A nanobody against a Chloroflexota Nudix hydrolase domain

The starting design is a 118-residue nanobody set against a Nudix hydrolase domain-containing protein from Chloroflexota. CDR2 and nearby framework lie across a helix and an adjoining strand of the target, while CDR1 and CDR3 reach a further strand. All structures and outcomes here are a prediction model's reading of the interface, not laboratory measurements.

Target: MDILTLMEEIQATARTGLAFSSNEYDRQRYQHLLTLVTNHYADLLQLPENEVLRRFQAETGCITPKLGADAAIFNQAGQILLMERVDGSGWCLPCGWVEVNETPAEAALREAYEETGLIVEAVRLVGVYSRKAGYEYSPHSMTAIVHLCHVISGSLTLSHEGKALQYWALDAVPRWHARHELYARDAWACLQSGAKWQAVSQ

Starting nanobody: QVQLQESGGGLVQAGGSLRLSCAASGYTSSINVMGWYRQAPGKEREFVAAIYRSGLTLYADSVKGRFTISRDNAKNTVYLQMNSLKPEDTAVYYCAASLPGSGGNLYWGQGTQVTVSS

Numbering is sequential along each chain, with no antibody scheme. The binder's Phe47, Tyr52, Ser54, Leu56, Leu58 and Tyr59 cover the target's helical Glu106, Leu109, Arg110 and Tyr113, along with Ile119 and Val120. The binder's Val33, Ser98 and Leu106 gather around target Ile152, and its Tyr37 hydrogen-bonds to Ser153. Each round mutates the baseline, the best design so far.

Should the binder carry Tyr52→Val in CDR2, its predicted affinity falls sharply. The tyrosine rests against target Leu109 and hydrogen-bonds to the backbone of Val120. Valine has neither that reach nor a hydroxyl, which may be why the model cannot place this variant with any certainty.

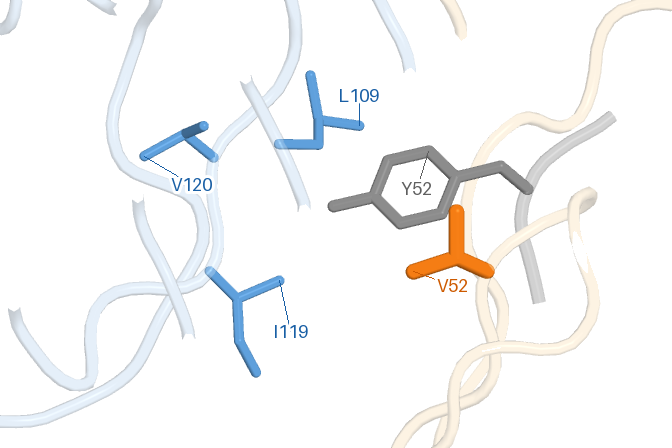
Tyr52→Val near target Leu109, Ile119 and Val120, with the old side chain gray, the new one orange and target residues blue. Here and below, any dashes link polar atoms that lie close in one sampled model; the text counts only contacts that most of the models share.

Computationally, the binder carrying Ser102→Glu/Gly103→Glu in CDR3 binds more favorably than the baseline. Position 102 has no consistent partner before or after. Gly103 only grazes target Val151, whereas Glu103 lies against His150. That added contact is a plausible source of the gain, though the mutations arrive together. Both are carried forward.

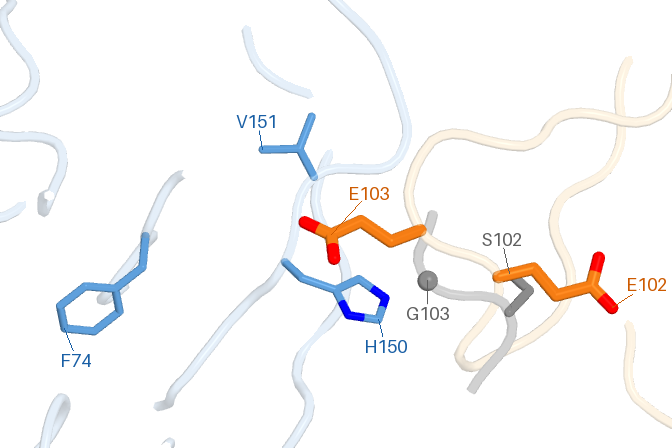
Ser102→Glu/Gly103→Glu with target Phe74, His150 and Val151.

The Ser54→Tyr/Gly101→Asp variant's modelled affinity is far lower than the baseline's. In CDR2, Ser54 hydrogen-bonds to target Glu106, which the tyrosine merely brushes. In CDR3, the backbone of Gly101 bonds to target Glu121, while the aspartate only skims Glu121 and His150, bringing acid near acid. Either lost bond could be responsible.

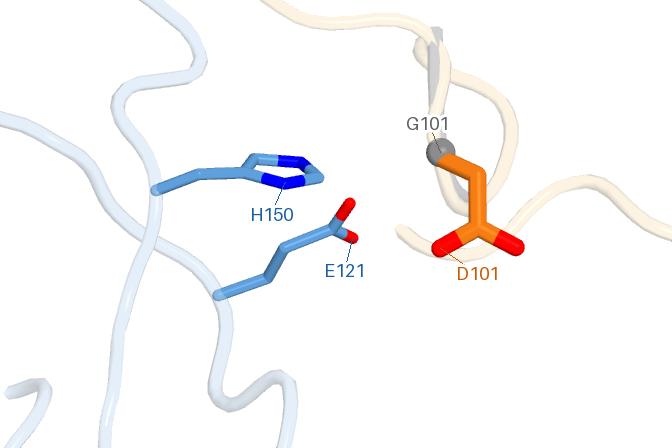
Gly101→Asp beside target Glu121 and His150.

With Val33→Leu in CDR1, the binder is predicted to outperform the baseline. Both side chains contact target Ile152, so the partner is unchanged, but the longer leucine probably fits that hydrophobic surface more snugly. Leu33 joins the baseline.

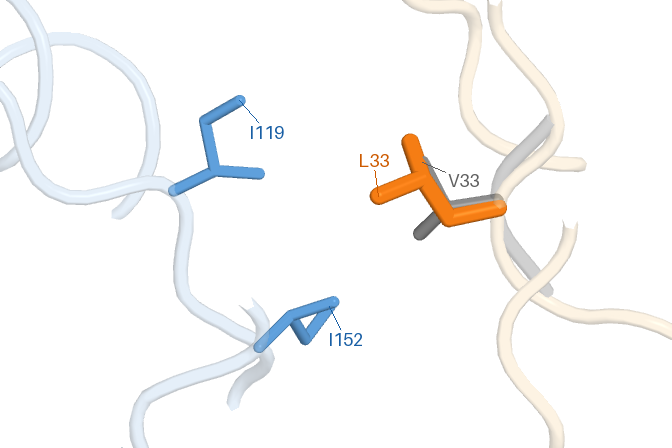
Val33→Leu with target Ile119 and Ile152.

If the binder takes Ser98→Val/Leu106→Tyr in CDR3, its expected affinity drops steeply. Val98 still meets target Ile152, but Tyr106 leaves it to lean on and hydrogen-bond with Ser153. The backbone bonds from binder Gly101 to target Glu121 and binder Gly104 to target Val151 disappear, suggesting that the pair disturbs the loop.

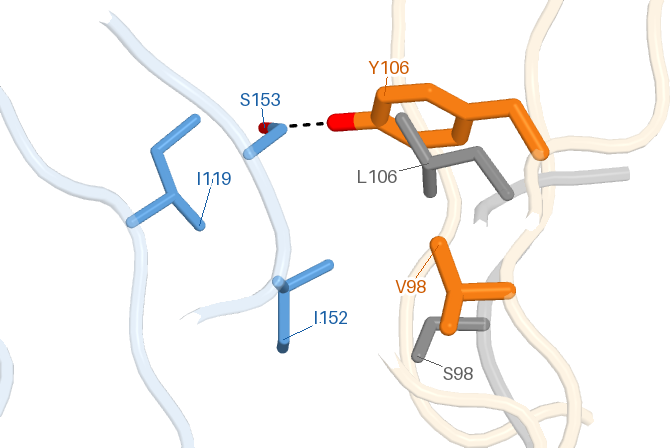
Ser98→Val/Leu106→Tyr with target Ile119, Ile152 and Ser153.

In the computation, Tyr52→Arg/Leu106→Asn binds much less favorably than the baseline. A charged residue replaces the ring against target Leu109, and a polar one replaces the leucine against Ile152. No reliable binding arrangement emerges, so the damage cannot be apportioned.

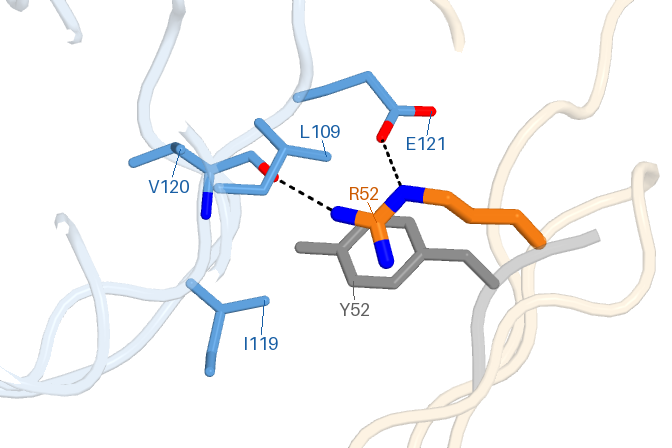
Tyr52→Arg near target Leu109, Ile119, Val120 and Glu121.

For Asn32→Trp/Gly101→Arg, predicted affinity is far below the baseline's. In CDR1, the tryptophan presses against target Glu121, which the asparagine hardly reaches. Arg101 keeps the backbone bond to Glu121 but comes close to target Arg124. Charge repulsion may contribute, as may the bulky ring beside a carboxylate.

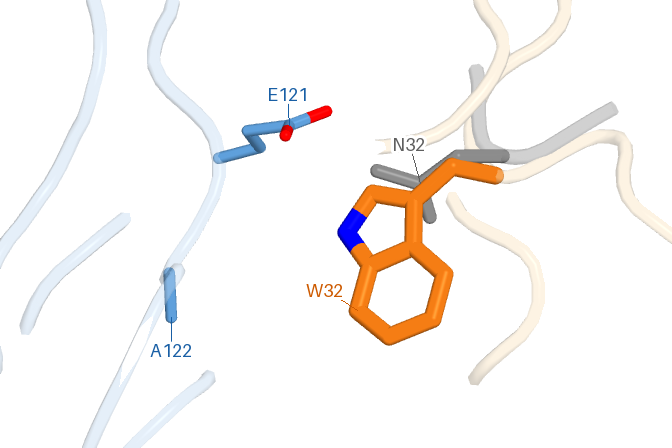
Asn32→Trp beside target Glu121 and Ala122.

With Leu106→Thr in place, the modelled binder underperforms the baseline. Threonine makes only glancing contact with target Ile152, and the backbone bond between binder Gly104 and target Val151 goes too. The leucine seems both to cover Ile152 and to hold CDR3 against the strand.

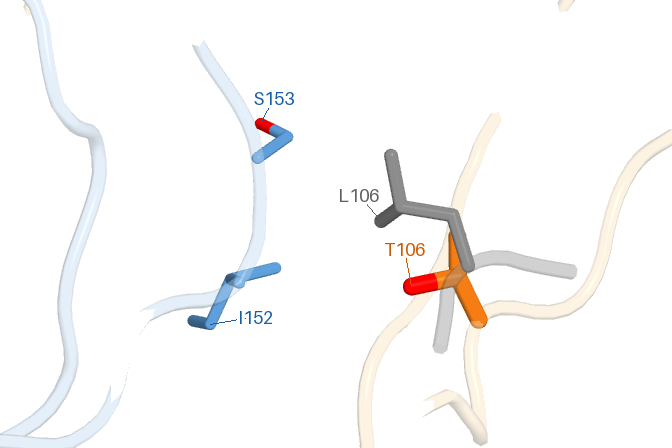
Leu106→Thr with target Ile152 and Ser153.

Should the binder carry Glu102→Gln/Glu103→Ala, its predicted affinity holds about steady. Glu102 now skims target Glu121 and His150, and glutamine skims just Glu121. Ala103 keeps the contact with His150. Negative charge therefore looks dispensable here, and even a methyl group seems to serve at 103. The baseline keeps its glutamates.

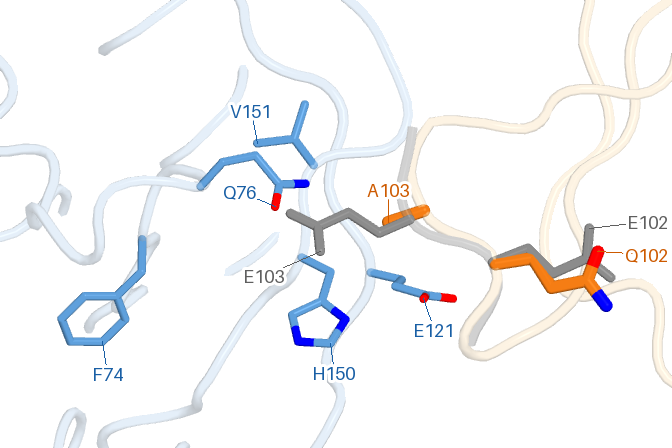
Glu102→Gln/Glu103→Ala with target Phe74, Gln76, Glu121, His150 and Val151.

Computationally, the binder with Leu106→Val binds less favorably than the baseline. Like threonine, valine scarcely reaches target Ile152, and binder Gly104 again loses its backbone bond to Val151. Since valine is nonpolar, the shared problem is probably a short, β-branched side chain.

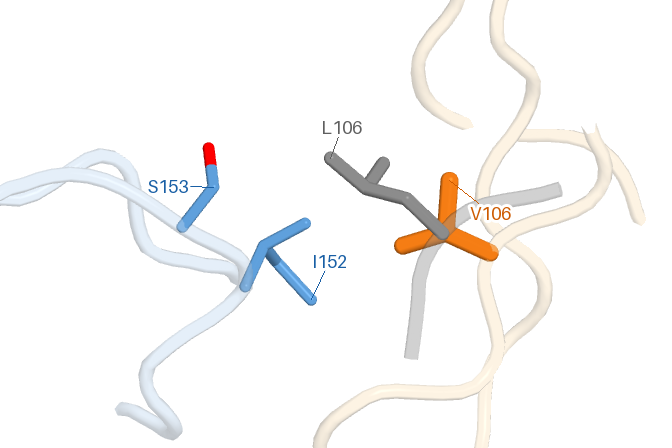
Leu106→Val with target Ile152 and Ser153.

The Arg53→Val variant has about the same modelled affinity as the baseline. Neither residue at this CDR2 position engages the target consistently, which fits the indifference to size and charge. The mutation is not adopted in this round.

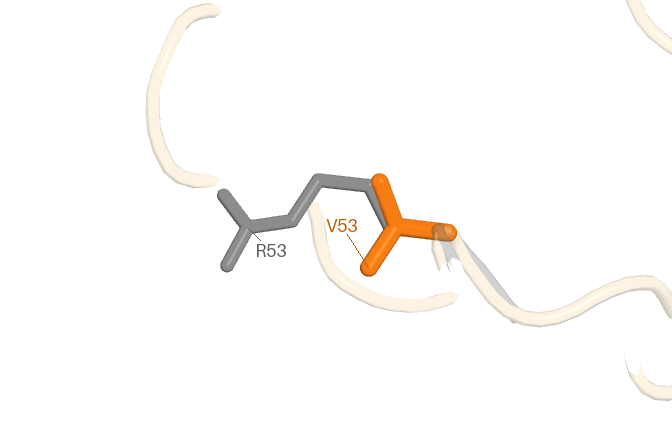
Arg53→Val, with no target residue near enough to draw.

With Arg53→Val/Gly104→Asn, the binder is predicted to outperform the baseline. Val53 again stays clear of the target. Asn104 preserves the backbone-to-backbone bond with target Val151 and also nestles against that residue. Because Val53 alone makes little difference, the asparagine is the likely contributor. Both enter the baseline.

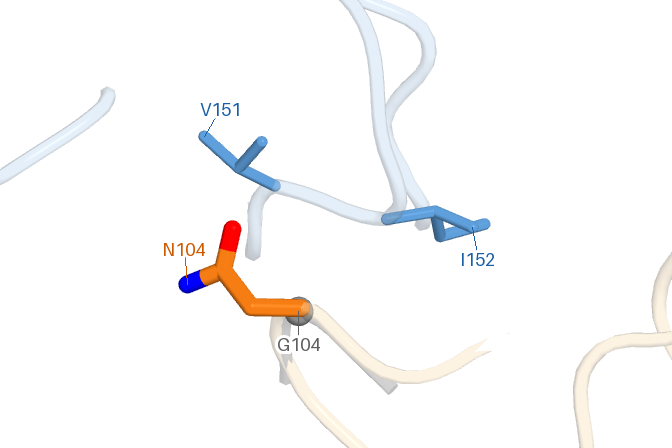
Gly104→Asn with target Val151 and Ile152.

If the binder takes Leu33→Val/Glu103→Gly, its expected affinity falls a long way. Both mutations restore starting residues. Val33 still contacts target Ile152, but Gly103 gives up His150 and only brushes Val151 and Ile152. Binder Asn104 also stops nestling against Val151, perhaps because glycine loosens the loop.

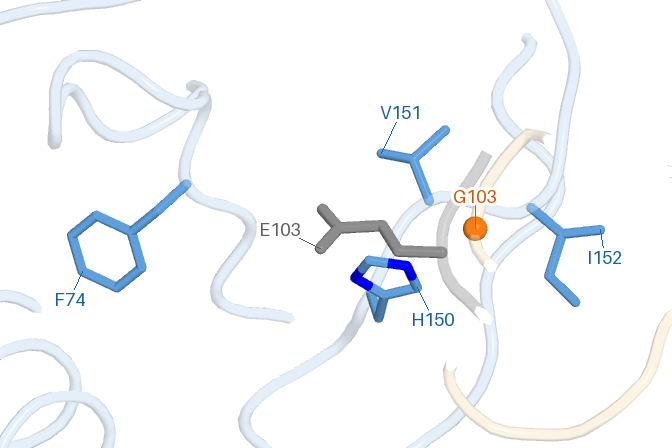
Glu103→Gly with target Phe74, His150, Val151 and Ile152.

In the computation, Leu33→Val/Glu103→Pro binds less favorably than the baseline. Val33 stays on target Ile152, and proline retains the His150 contact. The loss is milder than with glycine, which supports having a side chain at 103. What deficit there is fits the earlier preference for Leu33, though proline may share in it.

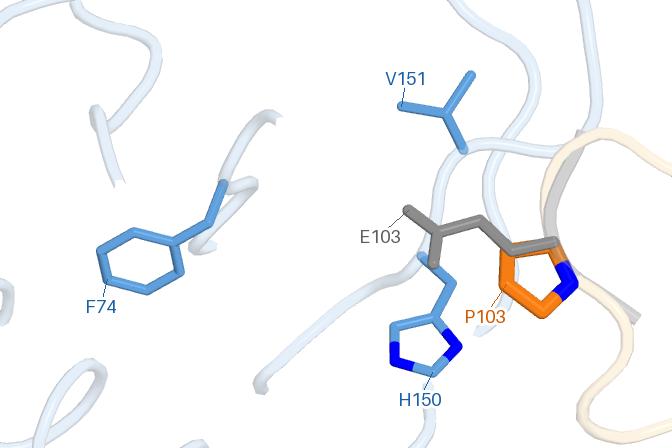
Glu103→Pro with target Phe74, His150 and Val151.

Tested on the current baseline, Tyr52→Val gives a far lower predicted affinity. The binder shifts, and Val52 meets target Glu121 in place of Leu109 and Val120. Binder Asn32 moves onto Ile152, Leu33 reaches Ile119, and the Val53 backbone bonds to Glu121. Meanwhile, the hydrogen bonds from binder Asn32, Tyr37 and Ser54 to target Glu121, Ser153 and Glu106, respectively, are lost. Tyr52 appears to fix the register of the interface.

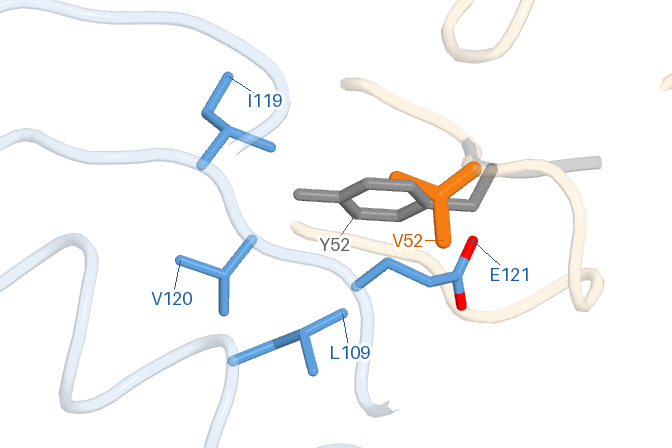
Tyr52→Val with target Leu109, Ile119, Val120 and Glu121, the old binder superposed on the new pose.

With Leu56→Tyr in CDR2, the modelled binder underperforms the baseline. Tyrosine keeps leucine's contacts with target Glu106 and Leu109 and adds a hydrogen bond to Glu102 in a target loop. However, binder Ser54 loses its bond to Glu106 and Ser98 leaves Ile152, so accommodating the ring apparently costs more than it earns.

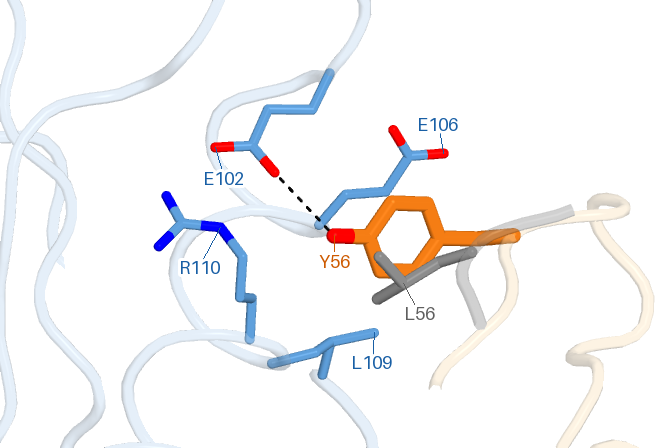
Leu56→Tyr with target Glu102, Glu106, Leu109 and Arg110.

The best design overall carries Val33→Leu/Arg53→Val/Ser102→Glu/Gly103→Glu/Gly104→Asn. It is predicted to bind far better than the start, and its interface is modelled with confidence.

Final nanobody: QVQLQESGGGLVQAGGSLRLSCAASGYTSSINLMGWYRQAPGKEREFVAAIYVSGLTLYADSVKGRFTISRDNAKNTVYLQMNSLKPEDTAVYYCAASLPGEENNLYWGQGTQVTVSS

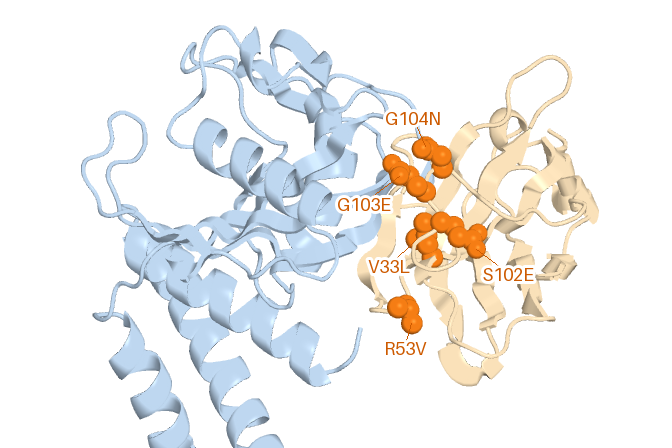
The whole final complex, target pale blue and binder pale orange, with side chains that differ from the start as orange spheres.

Against this target, the predictions favor keeping Tyr52 as an anchor, set against target Leu109 and bonded to the Val120 backbone. Along the helix they favor a small hydrogen-bond donor at binder 54 for target Glu106, and leucine over tyrosine at 56. The binder's Phe47 and Leu58 cover target Tyr113 and Ile119, while Tyr37 and the Tyr59 backbone bond to Ser153 and Tyr113, although none of these was varied.

On the strand from His150 to Ser153, the predictions favor leucines at binder 33 and 106 around Ile152, a side chain at 103 against His150, and asparagine at 104 to add contact while keeping the backbone bond to Val151. Binder positions 53 and 102 look tolerant. Asn32 and Gly101, which bond to target Glu121, seem best left alone, though they were only changed in paired mutations. The predictions argue against removing Tyr52, shortening Leu106, leaving glycine at 103, and adding bulky residues whose new contacts come at the expense of existing hydrogen bonds.